# Side-chain substitutions in a minibinder against an actinomycete phospholipid-binding protein

The target is a PBP-family phospholipid-binding protein from Actinomycetes, or possibly one domain of it.

Target sequence: MSITVSSSAFADGGDIPRRFTCDGDDLSPPLAFGGIPSGARELTLLVEDPDAPNGTFVHWVAWGIDPAQPTLGEGEAAGGSGSNGFGRTGYGGPCPPPGPAHRYIFKVFALSRPSGLRAGATAADLRSAADGAVLAEGTLTGRYARE

Starting sequence of the 83-residue helical binder: RVREVLDEIGFEADVFYHLVRKLLKRIKREDGVDVRESDLFPVVLEEIIENGYSGKIDVDELVEAMLPVVRREARRVYERRKR

The two are predicted to dock like this:
């Protein structure tokens, strides 16, 4: 079972506009999620850069997204926010070292039960909470390079 | 160079570049000082090393902690370049 993950701001595999990066306003992009199973109790979102020089870098740990209202507007916080690789909660935009574009993977899990995540939760905590509860998942990939 | 130093001190590269970018934008907005990102690399690296900052600290707290020193150096570079 797969979820469609989309943004009105960029296509899957396309470039993330500067507005949503450290070079712009550092806002989370607008997102929409489709194909959500009827049994879903919660959507969770994890945004990671697998191309980061020190290994996968976490940009956003989010949960508490209502399956009945499966969108997040530009700059909109989810019901819960966890720790990102910048040492804060919420979204931190792409800011790769100058050079080749990095991929930013927006992964959504639709869960059969509430995640139970608490403030400050890590990417590992989210994956652990999702383990055994995932009804469906999907991704949207954006790219960004800095000169 | 920057990458090698960051690896040696164990500071995440993505955090470093984000920190420098935030400082650059803040200084330009508040002080009208427009310098290159690379102009700030030495002073930011020096601050990280001298103070033992971890890349796990909230990046906005790092900005506040470093801003006085970094803005002073940015102004020095800016005025030197204009002459």
């Amino acid at each position: 079972m797969s979820i469609t993950v989309s943004s009105s701001a960029f296509a899957d595999g396309g470039d993330i506009p500067r507005r949503f990066t450290c070079d712009g306003d550092d806002l989370s992009p607008p997102l929409a999620f489709g194909g959500i199973p009827s049994g879903a109790r919660e959507l969770t979102l994890l945004v990671e850069d697998p191309d980061a020089p020190n290994g996968t870098f976490v940009h956003w740990v989010a949960w508490g997204i209502d399956p009945a209202q499966p969108t997040l507007g530009e700059g909109e916080a989810a019901g819960g926010s966890g720790s990102n690789g910048f040492g804060r909660t919420g979204y931190g935009g792409p800011c790769p070292p100058p050079g080749p574009a990095h991929r930013y993977i927006f992964k959504v899990f639709a869960l059969s039960r509430p995640s139970g995540l608490r403030a400050g939760a890590t990417a590992a905590d989210l994956r652990s909470a999702a383990d055994g509860a995932v009804l469906a998942e999907g991704t949207l990939t954006g790219r960004y390079a800095r000169e | 160079r920057v990458r090698e130093v960051l690896d040696e001190i164990g500071f995440e590269a993505d955090v470093f570049y984000h920190l420098v970018r935030k400082l650059l934008k803040r200084i330009k907005r508040e002080d009208g000082v427009d310098v290159r990102e690379s102009d700030l690399f030495p002073v930011v690296l020096e601050e990280i090393i001298e103070n033992g900052y971890s890349g796990k600290i909230d990046v906005d707290e790092l900005v506040e902690a470093m801003l006085p020193v970094v803005r002073r150096e940015a102004r020095r570079v800016y005025e030197r370049r204009k002459r």

The site consists mostly of target loops, including Cys22 to Asp26, Pro53 and Asn54, Gly85 to Arg88, and Gly93 to Pro98, with strand residues such as Phe57 and Tyr104 alongside. All structures and binding outcomes here are computed rather than measured, and may be mistaken. Each candidate is compared with the template, the best design up to that point.

## K22I

Binder Lys22, in helix 2, lies near the like-charged target Arg88 and is replaced by isoleucine. Predicted binding stays level, and the template is kept. Ile22 only grazes Arg88, so relieving this repulsion appears to gain little.

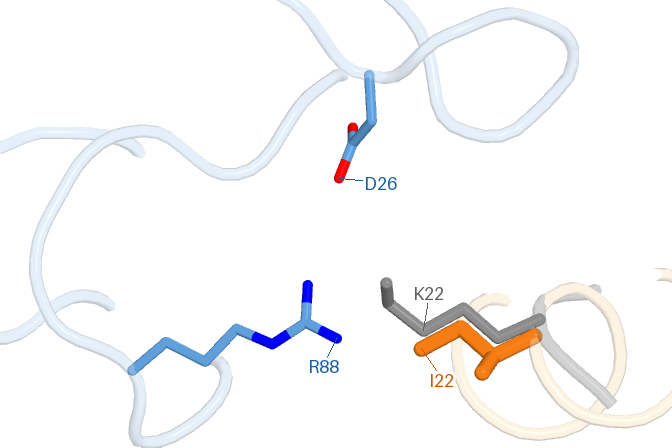
K22I beside target Asp26 and Arg88, with the old side chain gray, the new one orange and target residues blue. Dashes in these pictures mark polar contacts in a single prediction; the text counts only contacts that most of the models share.

## D14Y

Binder Asp14, also in helix 2, rests against target Phe57, close to the acidic Asp49. With tyrosine here, interaction is predicted to be disfavoured, and aspartate stays. No reliable bound arrangement emerges, possibly because the ring is too bulky.

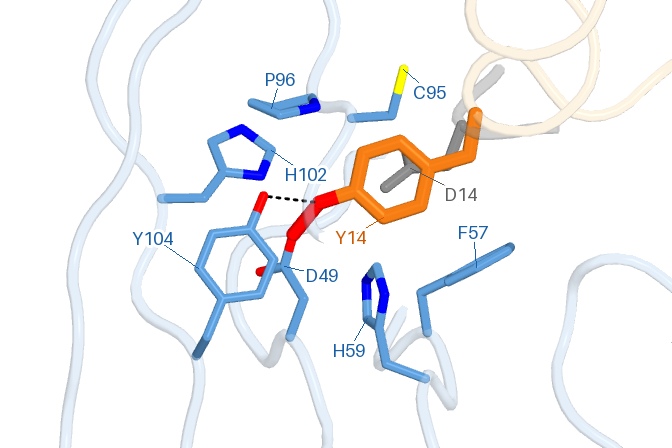
D14Y among target residues including Asp49, Phe57 and Tyr104.

## D14E

Glutamate lengthens the same acid, next to target Phe57 and Asp49, by one methylene. According to the prediction, this candidate binds better than the template, which it replaces. Glu14 keeps both neighbours and hydrogen bonds to target Tyr104 and the Cys95 backbone, while binder Ala13 gains contact with target Pro53. The extra reach probably supplies bonds that offset the nearby negative charge.

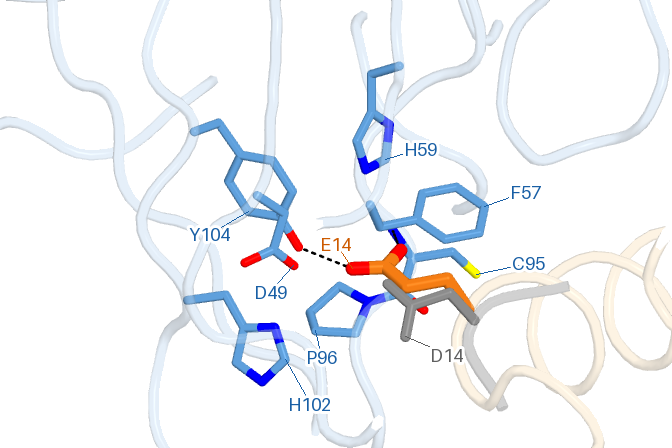
D14E among target residues including Phe57, Cys95 and Tyr104.

## K56L

Leucine replaces Lys56, a binder loop residue that brushes target Gly87. The substitution leaves the modelled stability of the complex essentially unchanged and is not kept. Leu56 makes equally little contact, suggesting a peripheral position.

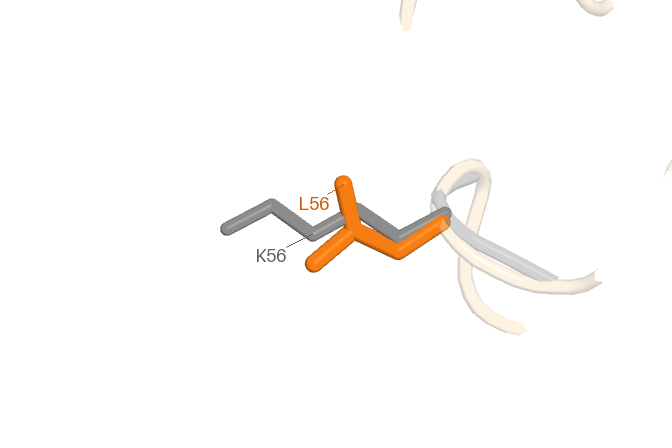
K56L, with no target residue near enough to draw.

## E14F

Phenylalanine replaces binder Glu14, which bonds to target Tyr104 and the Cys95 backbone. The predicted grip is far looser than before, and glutamate is retained. The candidate cannot be placed with confidence. As with tyrosine, a ring seems ill suited to this polar niche, and phenylalanine cannot reproduce the hydrogen bonds.

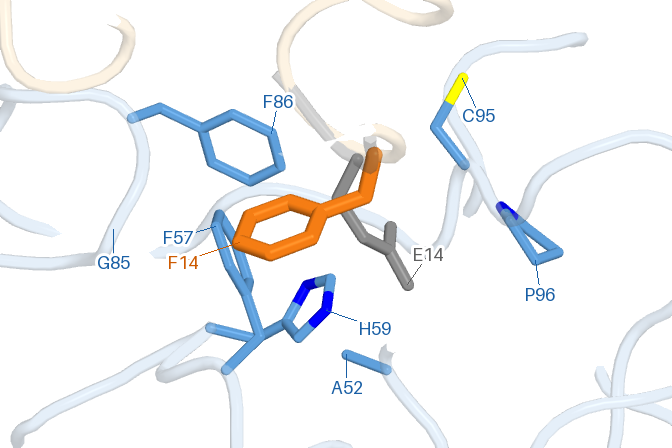
E14F laid onto the template's pose, near target Phe57, His59, Phe86 and Cys95.

## V15E

Binder Val15, in helix 2, sits against target Phe57 and Phe86. Given glutamate here, computed binding drops sharply, so valine stays. No dependable pose is found, plausibly because burying a carboxylate against these rings strips its water without compensation.

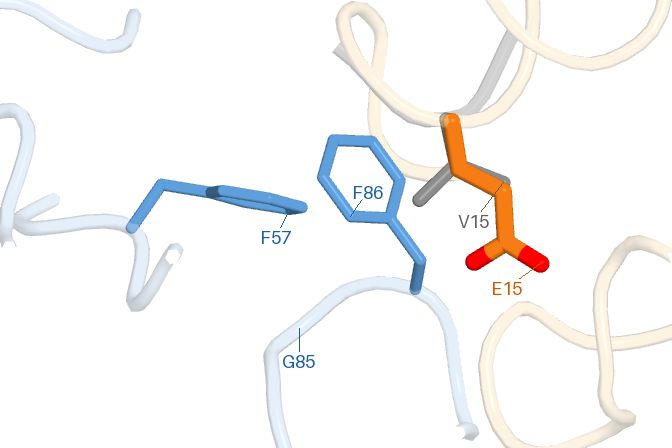
V15E with target Phe57, Gly85 and Phe86.

## R3F

In the template, Arg3 of binder helix 1 leans on target Pro97. With phenylalanine, interaction is expected to be largely unaffected, and the template stands. Phe3 merely skims target Pro53, apparently offering no useful new packing.

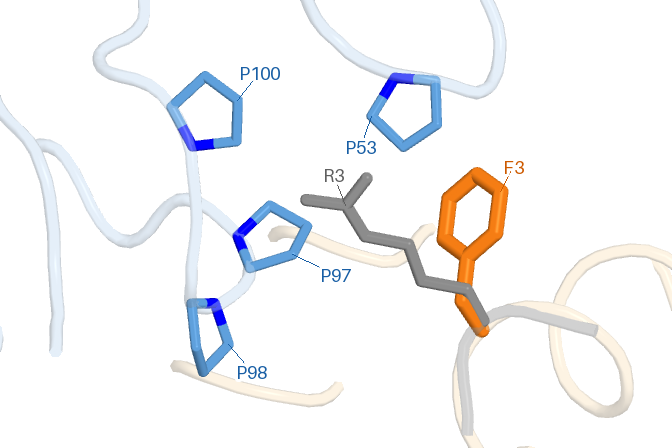
R3F with target Pro53, Pro97, Pro98 and Pro100.

## R3W

Tryptophan puts a larger ring in place of binder Arg3, the neighbour of target Pro97. In the prediction, this candidate binds about as well as the template and is set aside. Trp3 rests on target Pro53, seemingly trading one proline contact for another of similar worth.

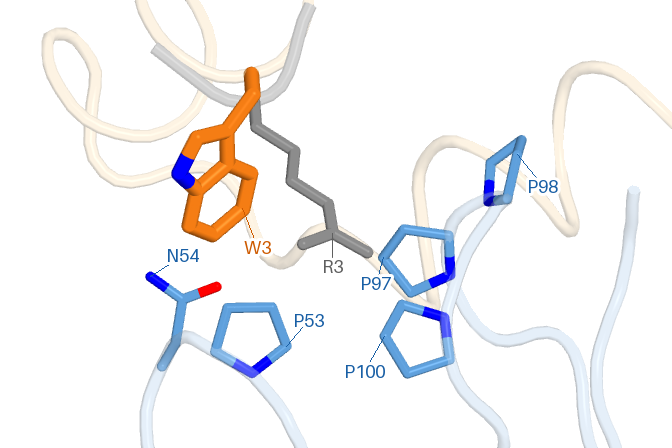
R3W near target Pro53, Asn54 and Pro97.

## E37K

Binder Glu37, in helix 3, forms a salt bridge with target Arg146 and lies near Asp23. Reversing its charge with lysine greatly destabilizes the modelled complex, and glutamate remains. The bound geometry is uncertain, but turning attraction to Arg146 into repulsion probably outweighs any benefit near Asp23.

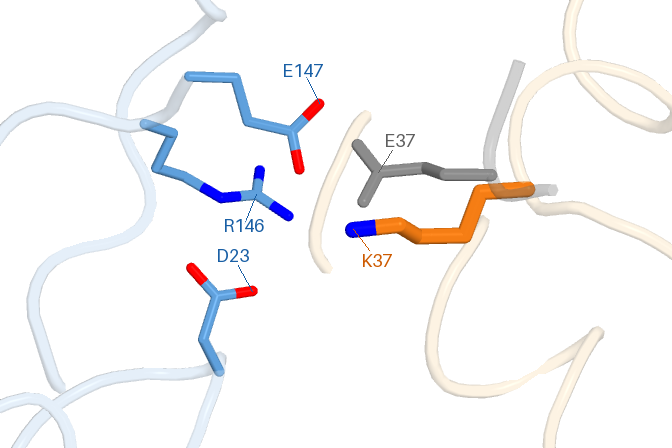
E37K with target Asp23, Arg146 and Glu147.

## K25T

Threonine replaces binder Lys25, which hydrogen bonds from helix 2 to the backbone of target Cys22 and Gly24. The computed grip is no tighter or looser than before, and lysine is kept. Thr25 makes no persistent contact, implying that these bonds contribute little on balance.

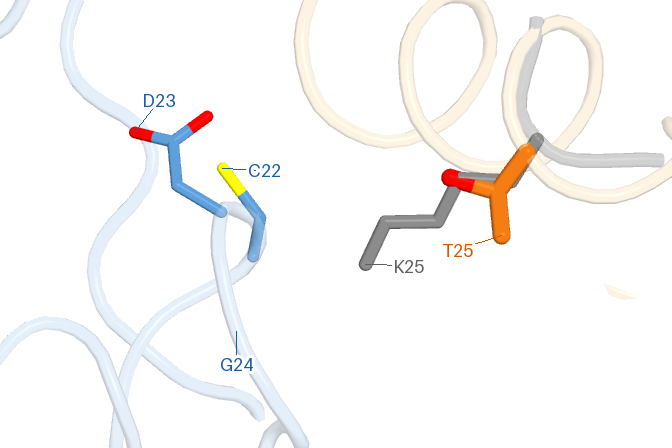
K25T with target Cys22, Asp23 and Gly24.

## R3L

Binder Arg3, against target Pro97, now becomes leucine. Predicted binding rises, and this candidate becomes the template. Leu3 preserves the Pro97 contact that neither aromatic residue kept. A compact aliphatic group may fit the proline ring without the cost of desolvating a charge, although the contacts alone do not explain the gain.

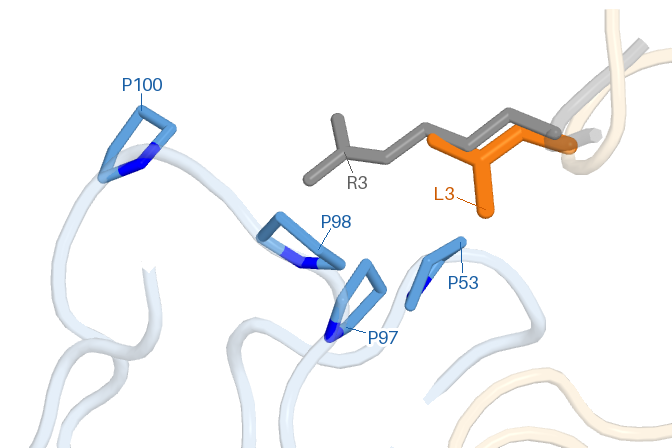
R3L with target Pro53, Pro97, Pro98 and Pro100.

## V59Q

Val59, in binder helix 4, touches target Phe86 and Arg88 and shares a backbone-to-backbone hydrogen bond with Phe86. With glutamine, interaction is predicted to be disfavoured, so valine is retained. Gln59 still touches Phe86, but its hydrogen bond and Arg88 contact disappear, as does the packing of binder Asp58 against Arg88. The short, branched valine probably seats this segment more closely.

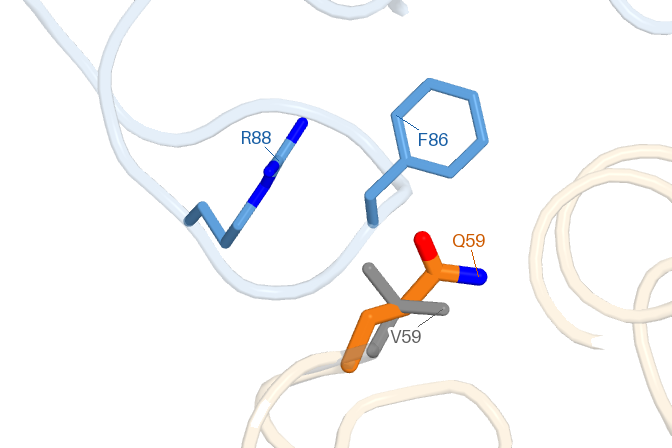
V59Q with target Phe86 and Arg88.

## D60S

Serine replaces binder Asp60, the helix 4 salt-bridge partner of target Arg88. The substitution destabilizes the predicted complex and is not carried forward. Ser60 has no lasting contact, Arg88 parts from binder Val59 and Lys22, and binder His18 loses its hydrogen bond to target Asp26. The salt bridge may both attract Arg88 and position it for packing.

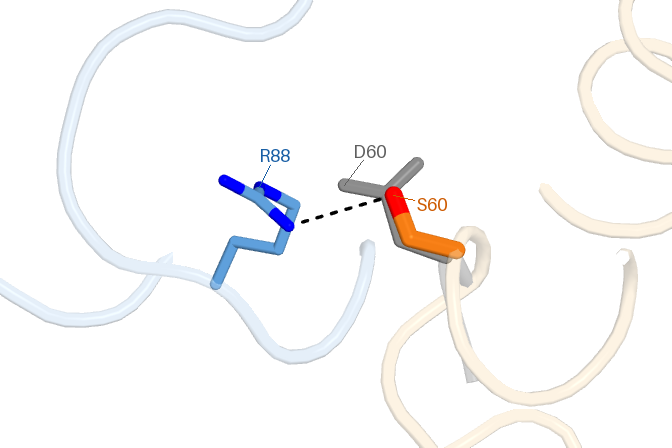
D60S with target Arg88.

## K22S

Binder Lys22, still near target Arg88, is shortened to serine. The expected grip is much as before, and the template is unchanged. Ser22 makes no consistent contact. Binder Glu14 gains a hydrogen bond to target His59, while binder His18 loses its contacts with target Cys22 and Asp26, and binder Asp58 leaves Arg88. These shifts may cancel or simply matter little.

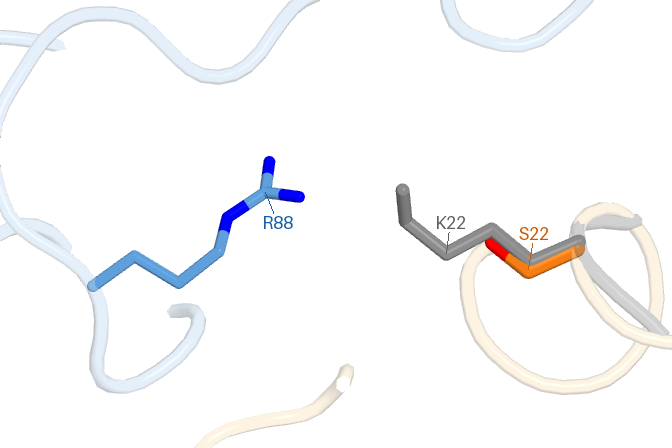
K22S with target Arg88.

## K25L

Leucine replaces binder Lys25, the hydrogen-bond donor to the backbone of target Cys22 and Gly24. Modelled binding drops, and lysine stays. Leu25 scarcely reaches Cys22. Because threonine loses the same bonds without penalty, the likelier cause is a larger nonpolar group sitting poorly beside this polar loop.

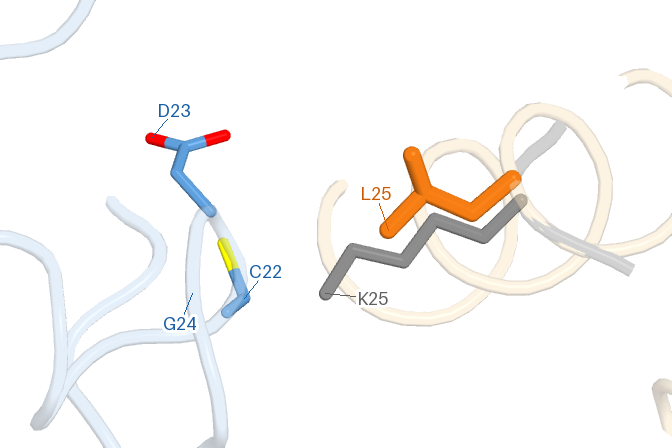
K25L with target Cys22, Asp23 and Gly24.

## H18M

Methionine replaces His18 of binder helix 2, which lies against target Cys22, Phe86 and Cys95 and hydrogen bonds to Asp26. According to the prediction, this candidate binds better than the template, and it is adopted. Met18 keeps the packing and gives up the hydrogen bond. Its flexible thioether probably suits this sulfur-rich, aromatic patch better than a polar imidazole does.

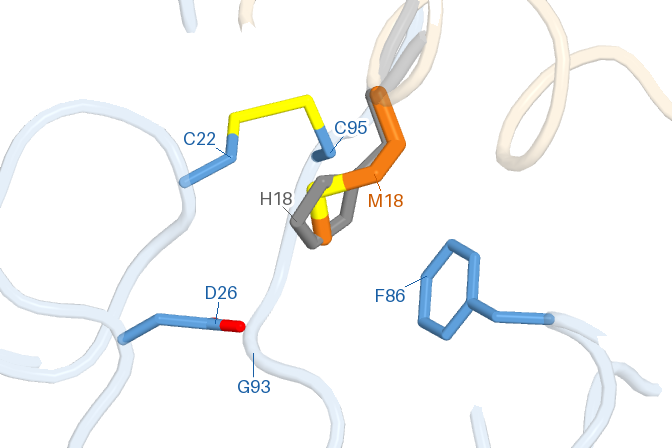
H18M near target Cys22, Asp26, Phe86 and Cys95.

## R3L+D14E+H18M

The best design overall carries R3L+D14E+H18M. It is predicted to bind far better than the starting design, with a confidently modelled interface.

Final sequence: RVLEVLDEIGFEAEVFYMLVRKLLKRIKREDGVDVRESDLFPVVLEEIIENGYSGKIDVDELVEAMLPVVRREARRVYERRKR

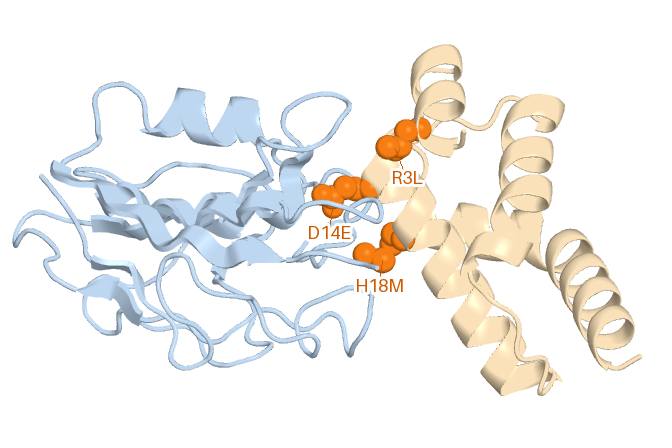
The final complex, with the target pale blue, the binder pale orange and the side chains of R3L+D14E+H18M as orange spheres.

The predictions favour an interface centred on binder helix 2. Position 14 is best served by glutamate, which in the final model reaches target His59, Tyr104 and the Cys95 backbone. Beside it, nonpolar side chains are preferred: valine at 15 against target Phe57 and Phe86, and methionine at 18 against Cys22, Phe86 and Cys95.

Around this core, the models favour leucine at binder position 3 on target Pro97, valine at 59 on Phe86 and Arg88, and acids at 37 and 60 paired with target Arg146 and Arg88, respectively. Binder positions 22 and 56 tolerate the substitutions tried, and position 25 accepts lysine or threonine. On the same computed evidence, a binder should avoid aromatic rings at 14, an acid at 15, leucine at 25, a positive charge at 37, glutamine at 59 and loss of the acid at 60.